Student: What is the starting design, and how does it sit? It is an antibody Fv against an actinomycete protein containing a CdiI immunity protein domain.

Target: MRNRCWAGLGRPGRSALDQVRLFLATLVADASGLDEVRANVARLAEVDPETVERGARALDDLLAAPPADGTLAWLVAWDANTVLDDDTSDTVAAQWLRELAEVLREVLAHVPGLSNKNV

Starting design: VH: QVQLPESGPRLVKPSETLSLTCSVSGESITSGGRYWTWIRQHPGKGLEWIGNIYYTGSTYYSPSLKTRLTISIDTSKNQFYLRLNSATAADTAVYYCARARVVEDFDGNPFFSIFVWGQGTTVTVSS VL: DIVMTQSPLSLPVTPGEPASISCRSSQSLYAVYGLSRLDWYLQKPGQSPQLLIYLNIFQRSGVPDRFSGSGSGTYFTLKISRVEAEDVGVYYCMQGLEGRGTFGQGTKVEIK

Backbone model:
Amino acid sequence: MRNRCWAGLGRPGRSALDQVRLFLATLVADASGLDEVRANVARLAEVDPETVERGARALDDLLAAPPADGTLAWLVAWDANTVLDDDTSDTVAAQWLRELAEVLREVLAHVPGLSNKNV
Amino acid sequence: QVQLPESGPRLVKPSETLSLTCSVSGESITSGGRYWTWIRQHPGKGLEWIGNIYYTGSTYYSPSLKTRLTISIDTSKNQFYLRLNSATAADTAVYYCARARVVEDFDGNPFFSIFVWGQGTTVTVSS
Amino acid sequence: DIVMTQSPLSLPVTPGEPASISCRSSQSLYAVYGLSRLDWYLQKPGQSPQLLIYLNIFQRSGVPDRFSGSGSGTYFTLKISRVEAEDVGVYYCMQGLEGRGTFGQGTKVEIK
Repeated sequence: MRNRCWAGLGRPGRSALDQVRLFLATLVADASGLDEVRANVARLAEVDPETVERGARALDDLLAAPPADGTLAWLVAWDANTVLDDDTSDTVAAQWLRELAEVLREVLAHVPGLSNKNV
Repeated sequence: QVQLPESGPRLVKPSETLSLTCSVSGESITSGGRYWTWIRQHPGKGLEWIGNIYYTGSTYYSPSLKTRLTISIDTSKNQFYLRLNSATAADTAVYYCARARVVEDFDGNPFFSIFVWGQGTTVTVSS
Repeated sequence: DIVMTQSPLSLPVTPGEPASISCRSSQSLYAVYGLSRLDWYLQKPGQSPQLLIYLNIFQRSGVPDRFSGSGSGTYFTLKISRVEAEDVGVYYCMQGLEGRGTFGQGTKVEIK
């Protein structure tokens, strides 16, 4: 359901792969690189940091239980619209996905008010 | 870089068919996640979305134009087309072709944004 | 049919001052991840339109930081923190839900 996309992402039975694919297609595919992703995700985190946290968690879950060979490389190339040096390597794709997860965590750590709300 | 030149007759007689071609260069028209889009702008007026086509042939049309409108695609020529039947003076406008980025949610509902615009071509419908 | 209504339709500005344009939709524009399917486009004089903001809050690559989008549901705002002379033109909001598009009427921004 459109108003239930958050519930759908958090429901039992939604795979980490499905969650990451939609996250990449929505938030990453139209950016020119991780610097622009950081800027756009920072804008999202100011109004909905929980969604950014769930994206980071979905990435971690995907990387902890990797899918079939070739899947991570395909996901970065097509769902993230990102060209990597070795676009057939799941190892290279996994490293890029870890970098993305770190970007999300860095954004969360620097959201105005989250770290200083008790000032 | 992707370019989207529009071409076709600049003058169309009333009751005839307005026909335009968009020639896509710099990218295959079959690239995933794209709608190929027509927009128009009447003289001194705002933008009006006409329709989208996906490379497989699926279309979405403006309800106000739907009964006269056909958007089609030829993947072998890397082109997509606008046909608007029974033209009237009210169809005089600048016509833009464009490339949109489309995403489908988990329920398969698409949403799009228009990232690349052609230069536009003026079509006049007059006797 | 989703109707998009912009306000104001004409906005005279002085360079260096802030500017604000609003857009109201007849239906909620929520799409996914709490993001709204609301874009902002600028058509500079004599040019094709260009995308500035997509999904309400994301800046298109190369768009200056002085442009920002905000709002949710049915009411949205484009802000220019410090207008520059190059920002003149007509601004349009647009929704792209369910494969269909609707533009607002446009807001003409011009120097006083």

Tutor: All structures and binding effects here are computed, not measured. Numbering is sequential along each chain, and residues without a VH or VL label are the target's.

In CDR-L1, VL Tyr33 lies against Leu22, Phe23, Thr26, Leu27 and Thr51, and hydrogen-bonds to the backbone of Gln19 and Phe23. CDR-L2 covers Leu27, Glu36, Asn40, Arg43 and Leu44. In CDR-H3, VH Arg101 forms a salt bridge with Asp30 and a hydrogen bond to the Ala25 backbone, while VH Phe106 rests on Arg14, Asp18, Gln19 and Leu22.

Student: What happens with VH Asn109Gln, VH Phe115His and VL Ser61Arg?

Tutor: Predicted binding is reduced. VL Arg61 touches Ser32 but loses the serine's hydrogen bond to Glu36. VH His115 still meets Asp30, and VH Gln109 gives up a faint contact with Arg2. The lost bond may matter, but the edits cannot be separated. The starting design remains the template, the best so far.

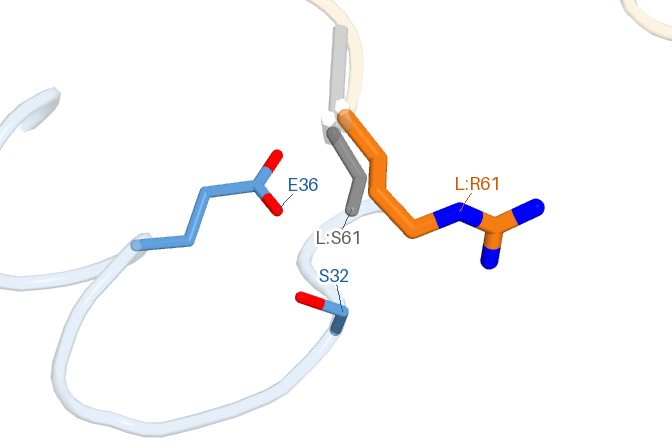
VL Ser61Arg near Ser32 and Glu36, with the old side chain gray, the new one orange and target residues blue. The close-ups each come from a single predicted structure, whose polar contacts are dashed; only those that persist from model to model count as bonds in the text.

Student: And VL Tyr33Leu, Tyr54Phe and Leu55Ile?

Tutor: This mutant's predicted binding is sharply reduced, with no reliable placement on the target. It removes the ring from the hydrophobic patch around Phe23 and alters residues beside Asp30 and Thr26. Any of these could contribute.

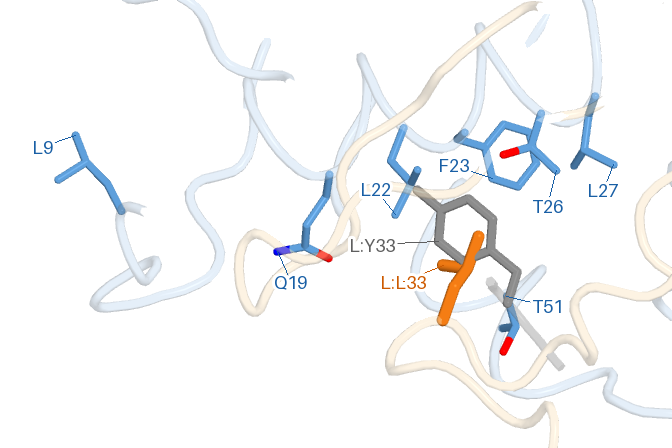
VL Tyr33Leu with Leu22, Phe23, Thr26, Leu27 and Thr51.

Student: What about VH Asp105Glu alone?

Tutor: Predicted binding is greatly reduced, and no convincing complex emerges. The aspartate only grazes Arg2 and Leu22, so contacts do not explain it. Perhaps its shorter side chain helps shape CDR-H3.

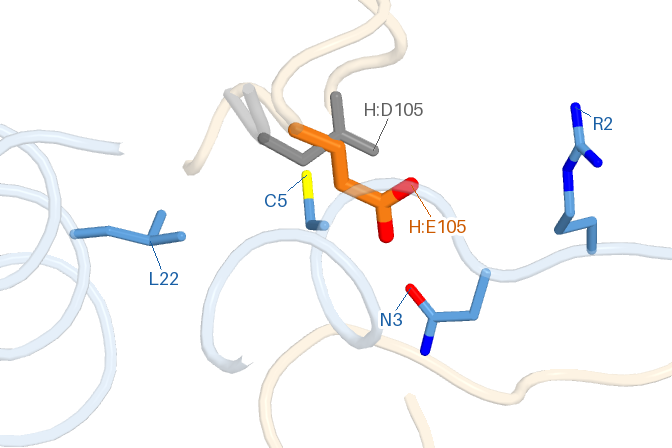
VH Asp105Glu near Arg2, Asn3, Cys5 and Leu22.

Student: How do VH Arg101Pro, VL Ile57Val and VL Ser61Asp fare?

Tutor: They reduce predicted binding. Proline touches Asp30 but supplies neither the salt bridge nor the bond to Ala25. VL Val57 keeps Leu44 and loses Arg43. VL Asp61 hydrogen-bonds to Ser32 and, through backbone, to Glu36, but brings like charges together. The Fv also shifts, pulling VL Tyr33 off Thr26 and Leu27.

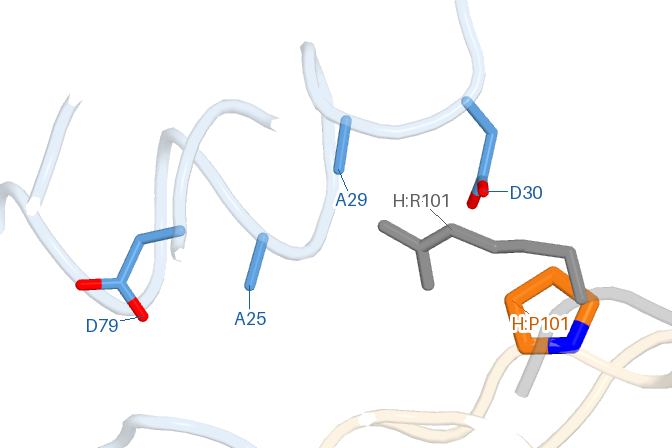
VH Arg101Pro with Ala25, Ala29, Asp30 and Asp79.

Student: What does VL Tyr33Phe do?

Tutor: Predicted binding is improved, and this mutant becomes the template. The backbone hydrogen bonds go, but the ring keeps Leu22, Phe23, Thr26, Leu27 and Thr51. Burying a hydroxyl means stripping away its water, and in this largely nonpolar patch those bonds may not repay the cost.

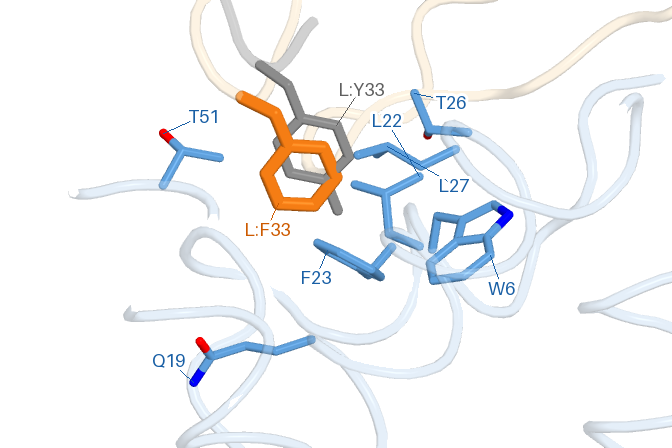
VL Tyr33Phe among Gln19, Leu22, Phe23, Thr26, Leu27 and Thr51.

Student: And adding a hydroxyl with VH Phe106Tyr?

Tutor: That leaves predicted binding essentially unchanged. In the current template, VH Phe106 lies only on Leu22; tyrosine also reaches Arg14, Asp18 and Gln19. This polar edge seems to tolerate a hydroxyl, but the edit is not kept.

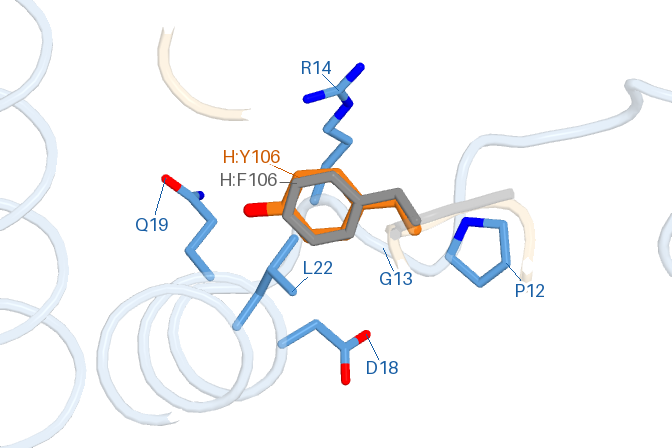
VH Phe106Tyr beside Arg14, Asp18, Gln19 and Leu22.

Student: What of VH Thr56Val, VL Gly34Lys and VL Phe58Tyr?

Tutor: Together they reduce predicted binding. VL Lys34 meets Asp48 without a salt bridge, VL Tyr58 adds a hydrogen bond to the Leu27 backbone, and VH position 56 stays clear of the target. The Fv moves and gains contacts with Thr51 and Leu27, so the added contacts give no obvious reason for the decline.

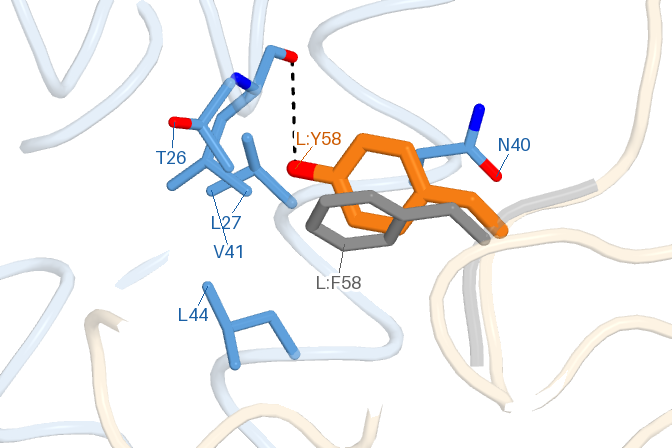
VL Phe58Tyr with Thr26, Leu27, Asn40, Val41 and Leu44.

Student: How about VH Gly32Phe?

Tutor: Predicted binding is about the same. The ring reaches Cys5 and Trp78, where glycine had no lasting contact, but this extra surface apparently adds little alone. The template stays.

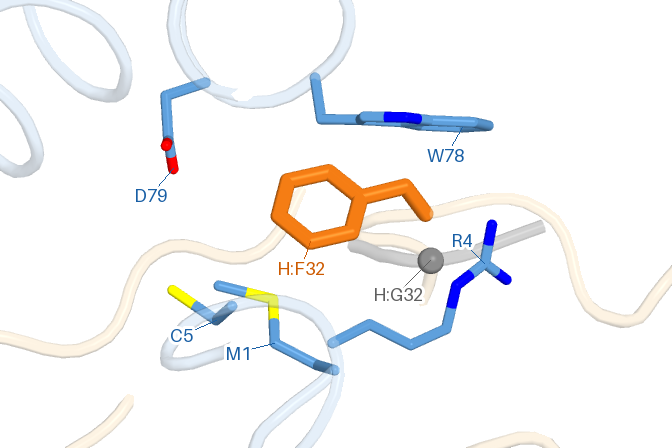
VH Gly32Phe near Arg4, Cys5, Trp78 and Asp79.

Student: And VH Arg101Lys with VL Phe33Asn and VL Leu35Phe?

Tutor: Predicted binding is heavily reduced, and the Fv finds no dependable position. Asparagine puts a small polar group where the ring met hydrophobic residues. Lysine keeps the charge facing Asp30 but lacks arginine's hydrogen-bonding geometry, and VL Phe35 adds bulk near Leu27 and Leu44. Each is a plausible cause.

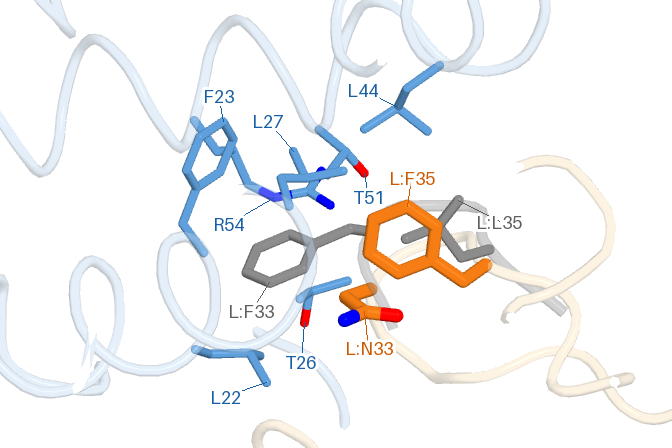
VL Phe33Asn and Leu35Phe with Leu22, Phe23, Thr26, Leu27, Leu44 and Thr51.

Student: What does VH Thr56Ser bring?

Tutor: No real change in predicted binding, so it is left behind. Neither side chain steadily touches the target. Elsewhere, VL Leu55 slips off Thr26 at no evident cost.

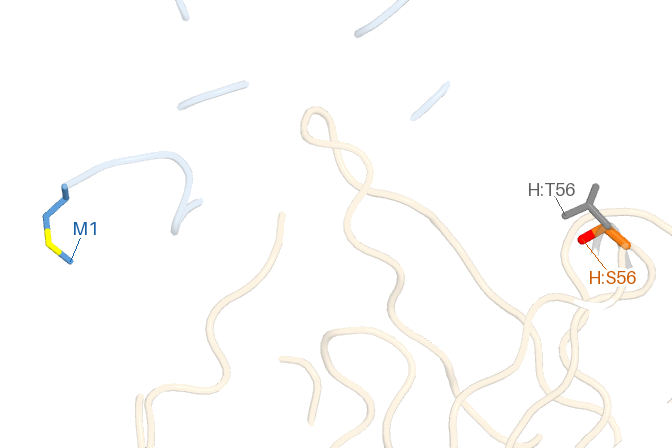
VH Thr56Ser with Met1.

Student: What about VH Tyr54Ile, VH Gly108Ser and VL Ile57Val?

Tutor: Predicted binding is strongly reduced. The shorter VL Val57 only brushes Arg43 and Leu44, where isoleucine sat firmly. VH Ser108 loses a slight contact with Arg2, and VH position 54 remains off the target. Looser packing may contribute, as may replacing a flexible glycine in CDR-H3.

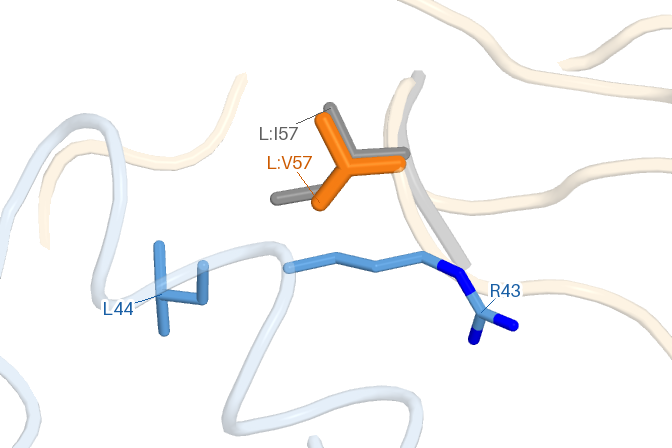
VL Ile57Val beside Arg43 and Leu44.

Student: And VL Phe33Leu by itself?

Tutor: It reduces predicted binding. Leucine keeps Leu22, Phe23, Thr26 and Leu27 but misses Thr51. Being hydrophobic seems insufficient here; a flat ring probably fills the space better.

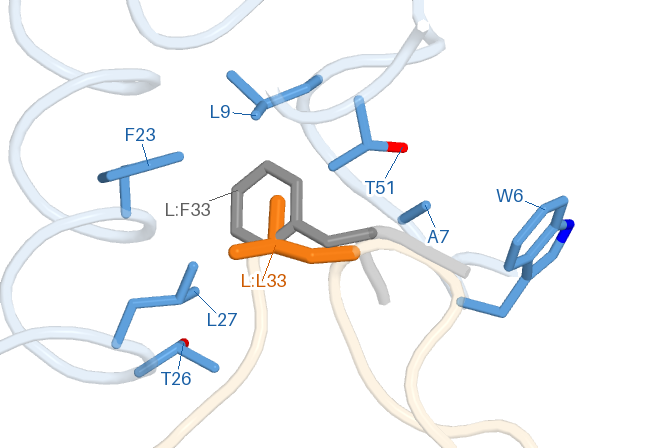
VL Phe33Leu among Phe23, Thr26, Leu27 and Thr51.

Student: How do VH Ser58Asn, Phe111Tyr and Phe115Trp turn out?

Tutor: Predicted binding is reduced, although their own contacts hardly change. VH Asn58 is off the target, VH Tyr111 still skims Thr26, and VH Trp115 still meets Asp30. Elsewhere, VL Leu35 gains Leu27 and VL Ser61 loses its bond to Glu36. The cause is unclear.

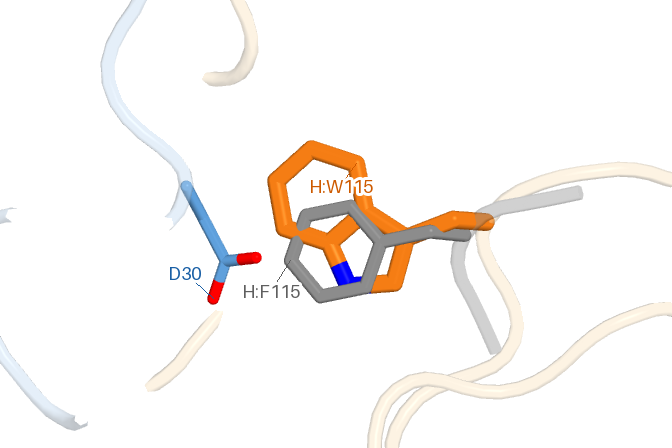
VH Phe115Trp beside Asp30.

Student: What about VH Gly32Phe, VH Phe106Tyr and VL Gly34Ser together?

Tutor: The combination improves predicted binding and becomes the template. VH Phe32 lies on Trp78, and VH Tyr106 extends from Leu22 to Arg14, Asp18 and Gln19. VL Ser34 hydrogen-bonds to Asp48, which glycine hardly reached; a small hydroxyl donor suits a carboxylate. Each VH edit was neutral alone, which suggests the serine or a joint effect, but the serine is never tested separately.

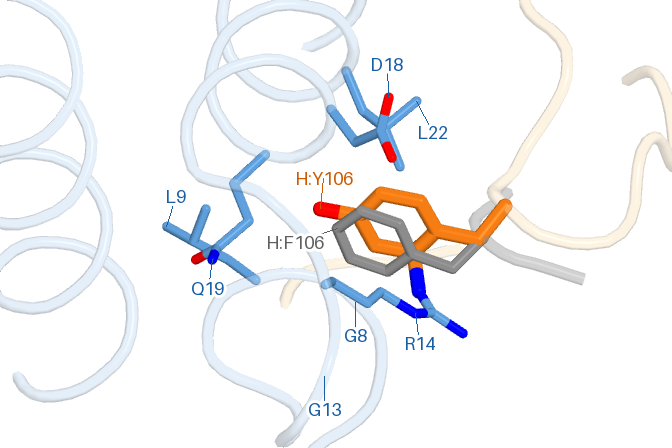
VH Phe106Tyr with Arg14, Asp18, Gln19 and Leu22.

Student: And VH Tyr54Asp?

Tutor: Predicted binding is effectively unchanged, and the template stands. Neither residue holds a contact with the target. A salt bridge appears between VL Asp65 and Arg43, without evident benefit.

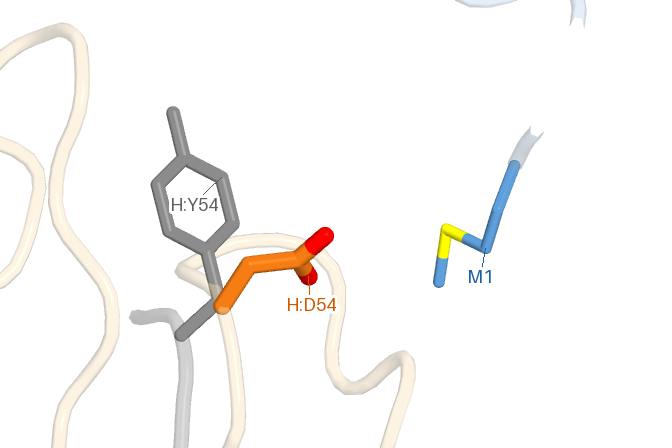
VH Tyr54Asp with Met1.

Student: Which design is best overall?

Tutor: The one carrying VH Gly32Phe, VH Phe106Tyr, VL Tyr33Phe and VL Gly34Ser. Its predicted binding is improved over the start, and its interface is modelled with confidence.

Final design: VH: QVQLPESGPRLVKPSETLSLTCSVSGESITSFGRYWTWIRQHPGKGLEWIGNIYYTGSTYYSPSLKTRLTISIDTSKNQFYLRLNSATAADTAVYYCARARVVEDYDGNPFFSIFVWGQGTTVTVSS VL: DIVMTQSPLSLPVTPGEPASISCRSSQSLYAVFSLSRLDWYLQKPGQSPQLLIYLNIFQRSGVPDRFSGSGSGTYFTLKISRVEAEDVGVYYCMQGLEGRGTFGQGTKVEIK

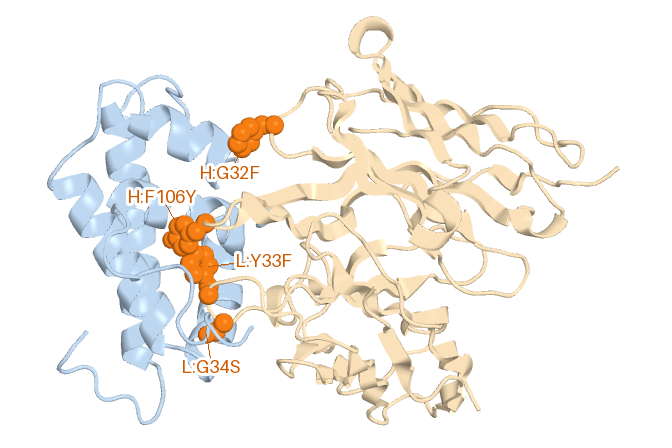
The whole final complex, with the target pale blue, the binder pale orange and side chains that differ from the start as orange spheres.

Student: So what does this target want from a binder?

Tutor: The predictions favor an aromatic ring at VL 33 on the patch around Phe23, with phenylalanine ahead of tyrosine and leucine. Around it, the best design has VL Ser34 bonding to Asp48, hydrophobic VL Ile57 and Phe58 over Leu44 and Leu27, and VH Arg101 pairing with Asp30, though their individual worth is untested. Either phenylalanine or tyrosine serves at VH 106, and a ring at VH 32 is tolerated.

The predictions argue against lengthening VH Asp105. More tentatively, since these edits came in groups, they disfavor replacing VH Arg101 or Phe115, shortening VL Ile57, or putting a charge at VL 61. Extra contacts alone do not reliably improve predicted binding.